# Redesigning a minibinder for a Dictyoglomus IrrE-like protein

The target is an IrrE N-terminal-like domain-containing protein from Dictyoglomus.

Target sequence: MLSNLLEMVEEEGIHLEWWDFKEPISAVYLEMEGVKVIGLRRDINRSKKEFKCALAEELGHYFTGSTYSDRKPENYREEIEISRKEYRAMKWKVSYLIPEEEFLEAVRKGITEVWQLAEYFDLPEELIKFYLKLPKVQESLGG

Starting binder: MSKKKDKGKTKEEREEEERKYFEEMREAMKEAKEFYKEVKKLKKKGEDVTGPIREYIKELPSGDDDYFLILAMLVSAFEKKLKKEEDQ

Co-folded model of the target and the binder:
């Protein structure tokens, strides 16, 4: 999983940069003038769980076009669009980290509670909760 | 952006810190864009761009200001991009 994320970063021409970001920041994706960069806090590789989640989140921003602008929102409509961008990036992240086939296999094994799935996939419960609310996932459970 | 939750803060405090962070990021991006335009002018004239880029980063304040950390990150990425283009 982590090695596949790193391979994607290289294939997409995204520069990895290691910086002394202060808490609470672990990673950021920035894109401007044709430069694509993911900045990572230097100590993030102490936890494979944190590292893969951070990479998947920033790649989610990249793949869904949900990047941050150098222009602040001027009205309510633009603020709503920022929230929709965050949703799209999160949807990409959880869909990548929890492949549908592996999720269905876990369910067949009786792994159905949020804490059980979090342990099974080695992911924070917050991501599991978000994943389970996705319409496509709800349809899979009903079908 | 990826971040750890701060257990000692209210929801309102976390949201305010996030707004301030994004504002600093936007301002750093604007400054980085303006600097990149100057680098491109130097490159078009055939002048050295590596020296000015490295001096720019060196002169940035060090400390806990995210604005300057983000700015340094962006300018460093410009240098790497330009070196990669020269090697191709």
């Amino acid at each position: 999983m982590l090695s596949n994320l790193l391979e994607m970063v290289e294939e997409e021409g995204i520069h990895l940069e290691w910086w002394d970001f202060k808490e609470p920041i672990s990673a950021v994706y920035l894109e401007m003038e044709g430069v694509k960069v993911i900045g990572l806090r230097r100590d993030i590789n102490r936890s494979k769980k944190e590292f893969k989640c951070a990479l998947a989140e920033e790649l989610g921003h990249y793949f869904t076009g949900s990047t941050y602008s150098d222009r602040k929102p001027e009205n309510y409509r633009e603020e709503i669009e920022i929230s929709r961008k965050e949703y799209r990036a999160m949807k990409w992240k959880v869909s990548y980290l929890i492949p549908e086939e592996e999720f269905l296999e876990a369910v067949r094994k009786g792994i159905t509670e949020v804490w059980q799935l979090a342990e099974y996939f080695d992911l924070p419960e917050e991501l599991i909760k978000f994943y389970l609310k996705l319409p496509k996932v709800q349809e899979s459970l009903g079908g | 952006m990826s971040k750890k939750k701060d257990k000692g803060k209210t929801k309102e405090e976390r949201e305010e810190e996030e707004r301030k962070y994004f504002e600093e990021m936007r301002e750093a991006m604007k400054e980085a864009k303006e600097f990149y335009k100057e680098v491109k002018k130097l490159k078009k004239k055939g002048e050295d761009v590596t020296g000015p880029i490295r001096e720019y980063i060196k002169e940035l304040p060090s400390g806990d200001d995210d604005y300057f950390l983000i700015l340094a990150m962006l300018v460093s990425a410009f240098e790497k991009k330009l070196k990669k283009e020269e090697d191709q």

Every structure here is computed, and every statement about binding rests on a prediction of the interface rather than a measurement.

1. What does leucine in place of Lys4 do? In the binder's N-terminal loop, this lysine makes a backbone hydrogen bond to the target's Pro24 and lies near the like-charged Arg41. Predicted affinity holds steady, so the starting design remains the reference. Leucine keeps the bond and rests against the target's Ser26 and Arg41. Removing a repulsion sounds useful, but a flexible lysine can probably turn its charge away at little cost.

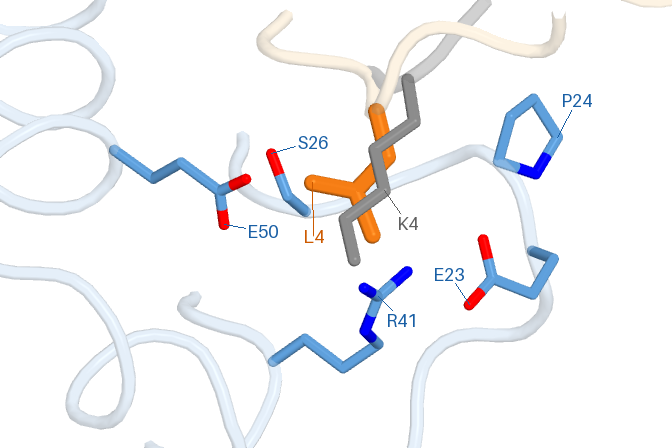
Leucine in place of Lys4 near the target's Pro24, Ser26 and Arg41, with the old side chain gray, the new one orange and target residues blue. Here and below, any dashes link polar atoms that lie close in one sampled model; only those that persist from model to model count as bonds in the text.

2. How about glutamate in place of Pro61? This proline, in the binder's second helix, has no consistent contact with the target. Computed binding goes up sharply, and the variant becomes the reference. Glutamate lies against the target's Trp19, while the binder's Asp66 gains a hydrogen bond to the backbone of target Lys22 and its Leu69 meets target Phe21. Proline constrains a backbone and has no amide hydrogen to donate, so removing it may let this whole stretch settle closer.

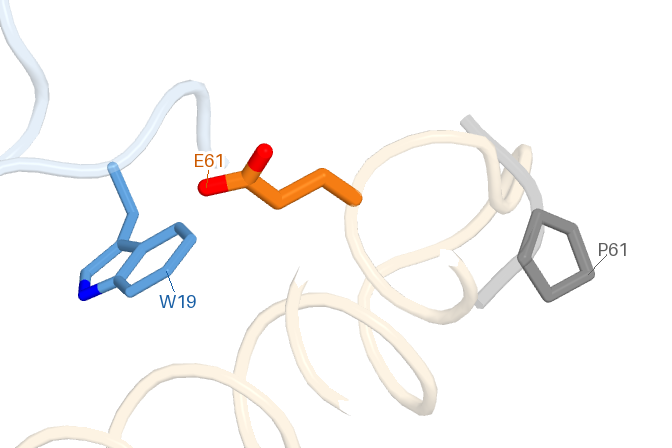
Glutamate in place of Pro61 beside the target's Trp19, with the old binder laid onto the new pose.

3. What happens with glycine in place of Lys3? This loop lysine leans on the target's Pro24 and Ile25. Predicted affinity falls steeply, and the reference stays. Glycine only grazes those residues, and the binder's Met1 loses a backbone hydrogen bond to target His61. The likely cost is twofold: the carbon chain that covered a nonpolar patch is gone, and a floppier loop is harder to hold in place.

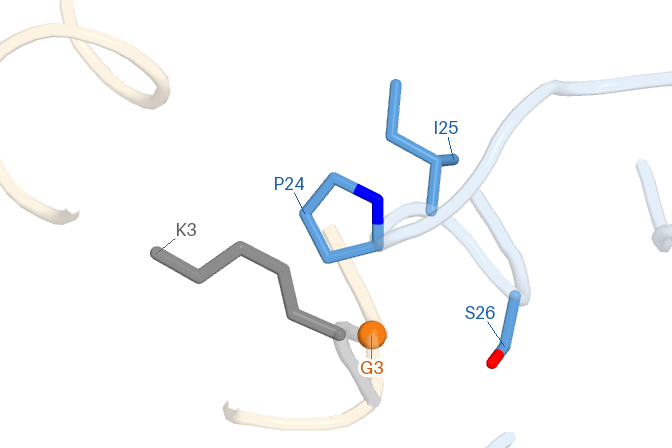
Glycine in place of Lys3, with the target's Pro24, Ile25 and Ser26.

4. What comes of phenylalanine in place of Tyr21? From the binder's first helix, the tyrosine touches the target's Ile25. The replacement is expected to help, and it is carried forward. The new ring reaches both Ile25 and Val28 on the target. The two side chains differ only by a hydroxyl, which suggests that this polar group sits poorly among hydrocarbon neighbours that cannot hydrogen-bond to it.

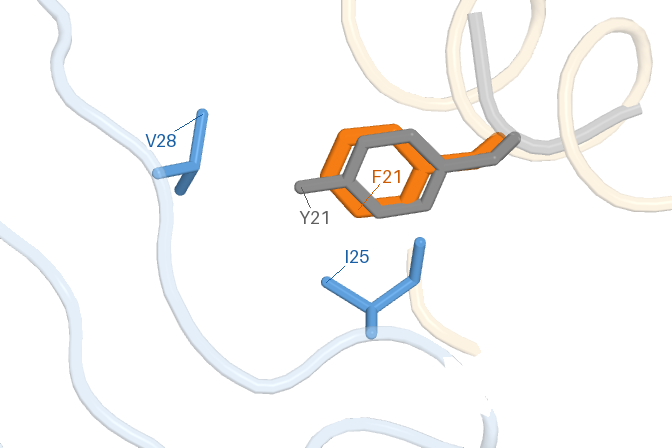
Phenylalanine in place of Tyr21, with the target's Ile25 and Val28.

5. How does valine in place of Phe78 fare? This ring in the binder's third helix covers the target's Met32, Glu33 and Val35. Computed binding goes down, and phenylalanine stays. Valine hardly reaches Met32 or Val35, and the binder's Met29 loses its hold on target Leu30 and Met32. A short, branched side chain probably leaves a gap in this largely hydrophobic cluster.

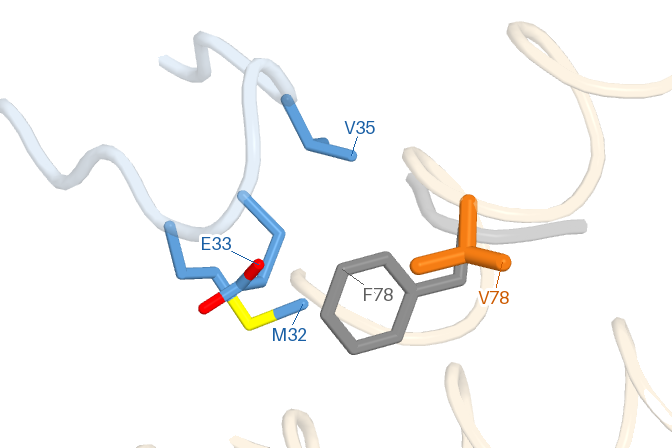
Valine in place of Phe78, with the target's Met32, Glu33 and Val35.

6. What about valine in place of Ser2? The serine pairs its backbone with the target's Ser26 and Ala27, nestles against Ala27 and Ala54, and hydrogen-bonds to Glu57 and Glu58. Predicted affinity falls, so the reference is unchanged. Valine preserves the backbone pairing and touches the same region, but the side-chain hydrogen bonds disappear. The target's two carboxylates presumably need a donor here, and a methyl group cannot stand in for a hydroxyl.

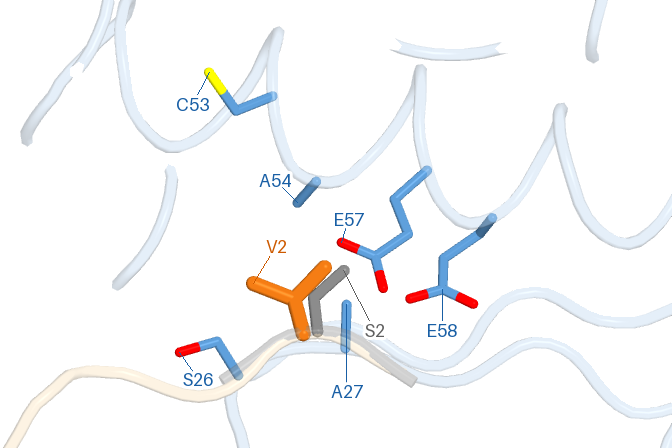
Valine in place of Ser2, with the target's Ser26, Ala27, Ala54, Glu57 and Glu58.

7. Does glycine in place of Ser76 make a difference? This serine in the binder's third helix hydrogen-bonds to the target's Glu17. The replacement is expected to hurt and is dropped. Glycine makes no lasting contact with the target, and further away the binder's Ser2 loses its bond to target Glu57. Both the missing hydroxyl and glycine's tendency to loosen a helix could contribute.

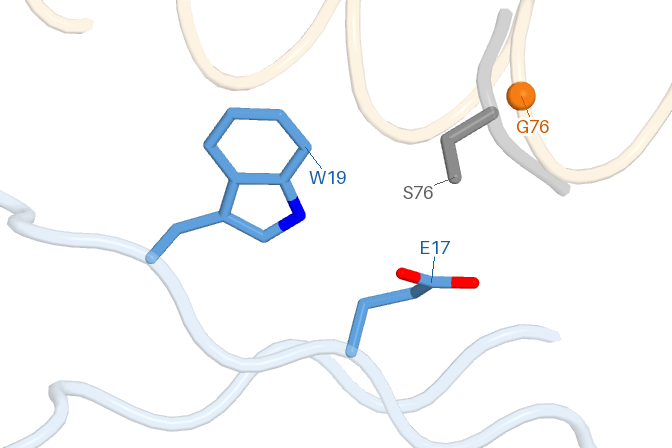
Glycine in place of Ser76, with the target's Glu17 and Trp19.

8. What does lysine in place of Ser2 bring? The serine, again, sits by the target's Ala27 and Ala54 and bonds to Glu57 and Glu58. Computed binding goes down by a wide margin, and serine stays. Lysine keeps the backbone bonds and touches Ala54, yet forms no salt bridge with either glutamate. Its amine probably lies too far along the chain to take the hydroxyl's place. Together with valine, this suggests that the site needs a short donor, and opposite charge alone is not enough.

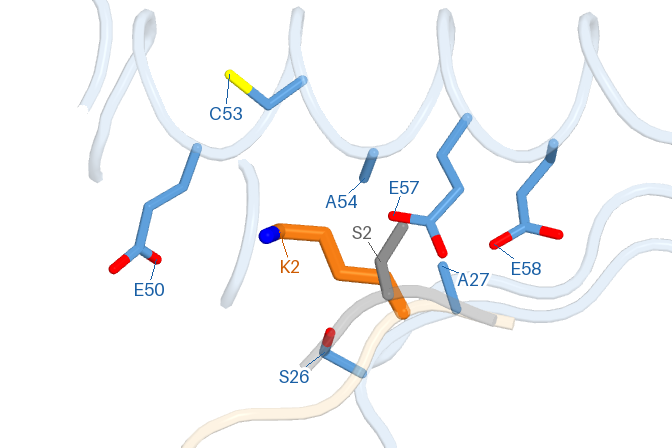
Lysine in place of Ser2, with the target's Ala27, Ala54, Glu57 and Glu58.

9. And leucine in place of Lys3? The lysine lies across the target's Pro24 and Ile25. Predicted affinity is about the same, and the reference keeps its lysine. Leucine touches the same residues. Set beside the glycine result, this implies that the position needs a side chain with some hydrocarbon bulk, while the positive charge is dispensable.

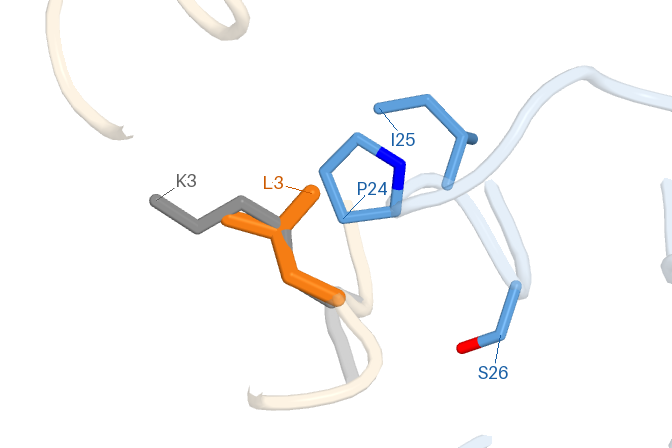
Leucine in place of Lys3, with the target's Pro24, Ile25 and Ser26.

10. What follows from valine in place of Ala72? The alanine, in the binder's third helix, sits against the target's Trp19. Computed binding goes down, so the replacement is set aside. Valine still touches the tryptophan, but the binder's Glu61 no longer does, and its Ser76 loses the bond to target Glu17. The added bulk seems to nudge the helix out of position, and valine is also a poorer helix former than alanine.

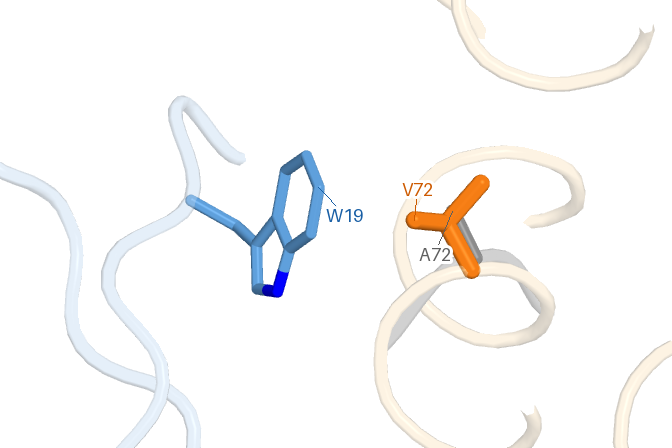
Valine in place of Ala72 beside the target's Trp19.

11. How does tyrosine in place of Asp64 play out? In the loop before the binder's third helix, this aspartate only brushes the target's Lys22. Computed binding barely moves, and the reference stands. The new residue makes a hydrogen bond to Lys22 through its backbone, but the ring finds nothing to lie against. The position probably sits too far toward the edge for its side chain to matter much.

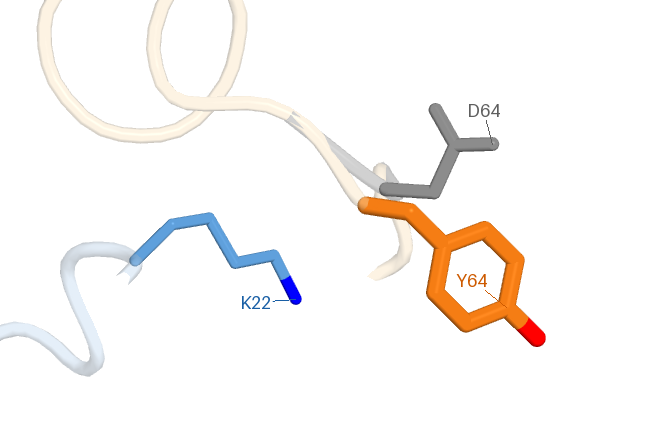
Tyrosine in place of Asp64 near the target's Lys22.

12. What about leucine in place of Phe78? The binder's ring spans the target's Met32, Glu33 and Val35. Predicted affinity falls, and phenylalanine is retained. Leucine reaches only Val35, and the binder's Met29 parts from target Leu30 and Met32, just as it does with valine. Hydrophobic character alone appears insufficient: the patch seems to need the reach and breadth of the ring.

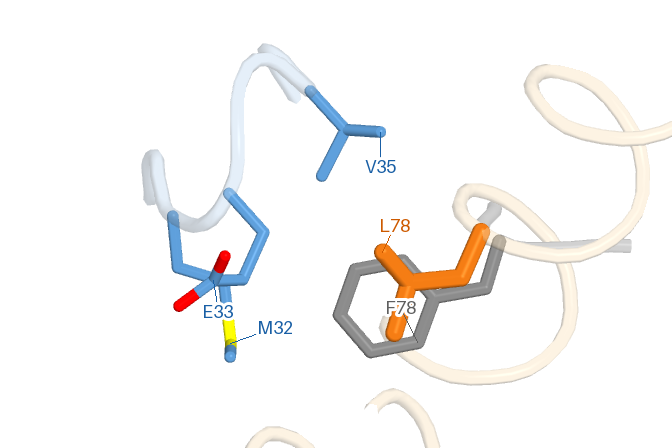
Leucine in place of Phe78, with the target's Met32, Glu33 and Val35.

13. What changes with asparagine in place of Asp66? Near the start of the binder's third helix, the aspartate touches the target's Lys22 and hydrogen-bonds to its backbone. Predicted affinity rises, making this the new reference. Asparagine keeps both interactions, and the binder's Leu69 shifts from target Asp20 to Lys22. The contacts do not clearly explain the gain, though a neutral amide may be more comfortable near the target's acidic Asp20 and Glu23.

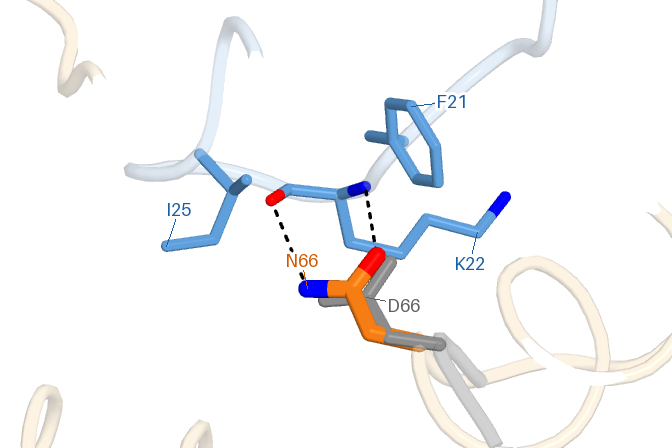
Asparagine in place of Asp66, with the target's Phe21, Lys22 and Ile25.

14. What does leucine in place of Lys4 do in the current reference? The lysine still bonds through its backbone to the target's Pro24 and sits near Arg41. Computed binding is essentially unchanged, so lysine stays. Leucine keeps the bond and touches the target's Glu23, Pro24, Ser26 and Arg41. As in round 1, the extra contact brings no clear predicted benefit, suggesting that this residue works mainly through its backbone.

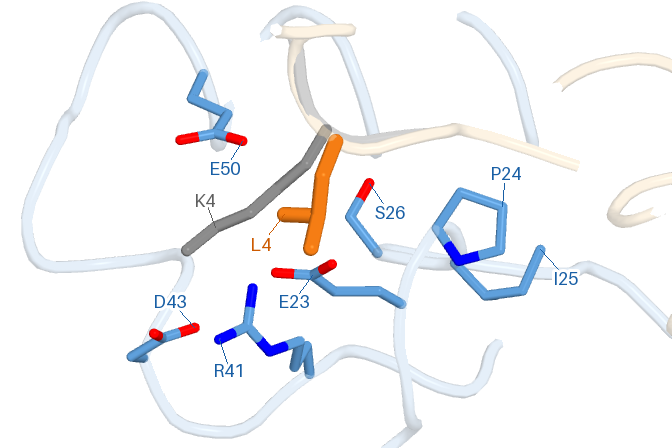
Leucine in place of Lys4, with the target's Glu23, Pro24, Ser26 and Arg41.

15. Does valine in place of Ile57 matter? This isoleucine in the binder's second helix rests on the target's Trp19. The replacement is expected neither to help nor to hurt, and it is not adopted. Valine maintains the contact, so isoleucine's extra carbon apparently adds little.

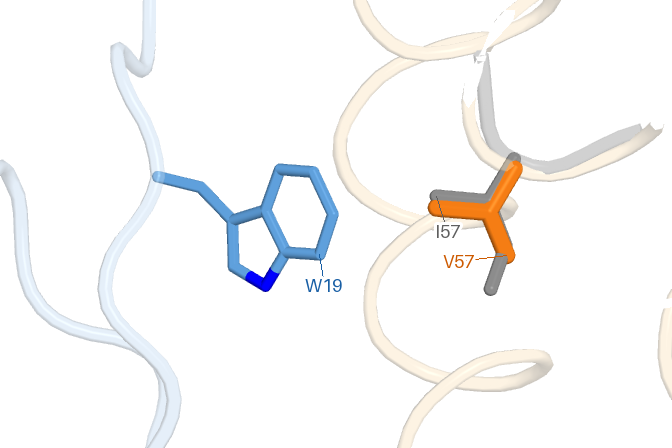
Valine in place of Ile57 beside the target's Trp19.

16. What happens with glycine in place of Met1? The binder's first residue lies against the target's Ile25 and makes backbone hydrogen bonds to His61 and Tyr68. Computed binding goes down, and methionine stays. Glycine retains only the bond to Tyr68, while the binder's Ser2 loses its bonds to target Ser26 and its contact with Ala54. The methionine side chain likely anchors the end of the chain and helps seat its neighbour.

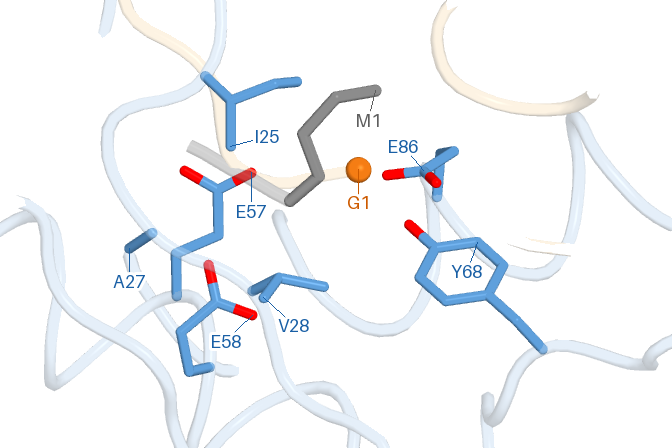
Glycine in place of Met1, with the target's Ile25, Glu57, Glu58 and Tyr68.

17. How does leucine in place of Phe21 compare? The binder's phenylalanine touches the target's Ile25 and Val28. Predicted affinity stays level, and the reference keeps its ring. Leucine holds on to Ile25 and trades Val28 for Pro24. Neither aromaticity nor the Val28 contact seems essential, provided a sizeable nonpolar side chain fills the space.

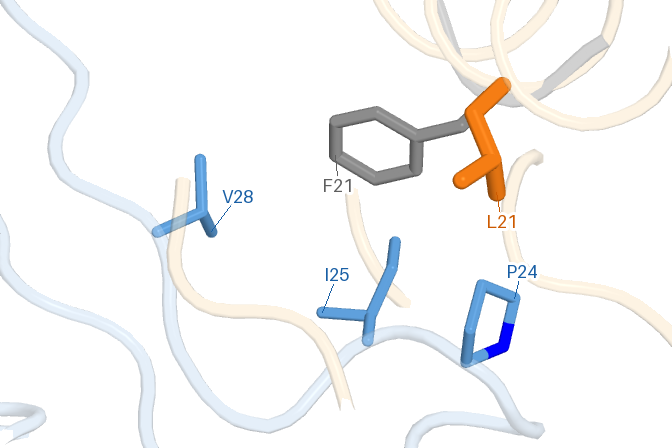
Leucine in place of Phe21, with the target's Pro24, Ile25 and Val28.

18. What about tyrosine in place of Phe21? This restores the binder's original residue where phenylalanine meets the target's Ile25 and Val28. The replacement is expected to hurt and is not kept. Tyrosine touches only Ile25, and the binder's Met1 loses its backbone bond to target Tyr68. Since leucine also lacks the Val28 contact without a predicted penalty, the hydroxyl is the likelier cause, in agreement with round 4.

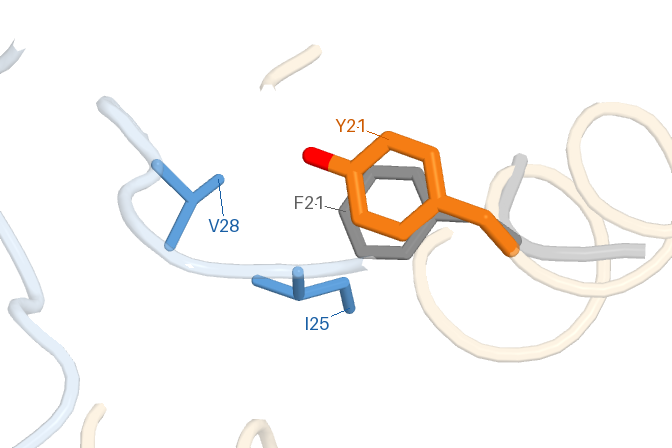
Tyrosine in place of Phe21, with the target's Ile25 and Val28.

The best design is the reference from round 13. It carries glutamate in place of Pro61, phenylalanine in place of Tyr21 and asparagine in place of Asp66. Its predicted binding is far stronger than that of the starting design, and its interface is modelled with confidence.

Final binder: MSKKKDKGKTKEEREEEERKFFEEMREAMKEAKEFYKEVKKLKKKGEDVTGPIREYIKELESGDDNYFLILAMLVSAFEKKLKKEEDQ

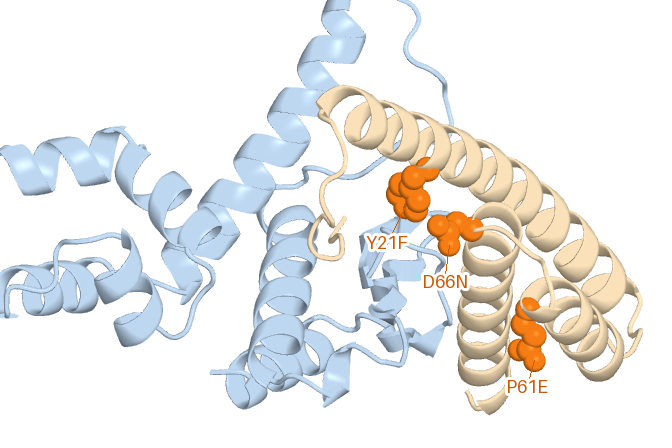
The whole final complex, with the target pale blue, the binder pale orange and the side chains that differ from the start as orange spheres.

What does this target want from a binder? The predictions favor an N-terminal loop laid along the target's Pro24 to Ala27. There, the binder does best with an anchoring side chain such as Met1, the small hydroxyl of Ser2 facing target Glu57 and Glu58, and hydrocarbon bulk at position 3. Position 4 accepts either lysine or leucine.

On the binder's helices, the predictions favor phenylalanine or leucine at 21 against target Ile25, and the full ring of Phe78 over target Met32 and Val35. They prefer a small Ala72 against target Trp19, with glutamate rather than proline at 61 nearby. Asn66 suits the target's Lys22 backbone, and Ser76 suits its Glu17. The binder's Met25, Met29, Met73 and Leu74 also cover the hydrophobic surface around target Leu30, though no round tests them.

The replacements to avoid, on these predictions, are glycine at 1, 3 or 76, valine or lysine at 2, tyrosine at 21, added bulk at 72 and a smaller aliphatic side chain at 78.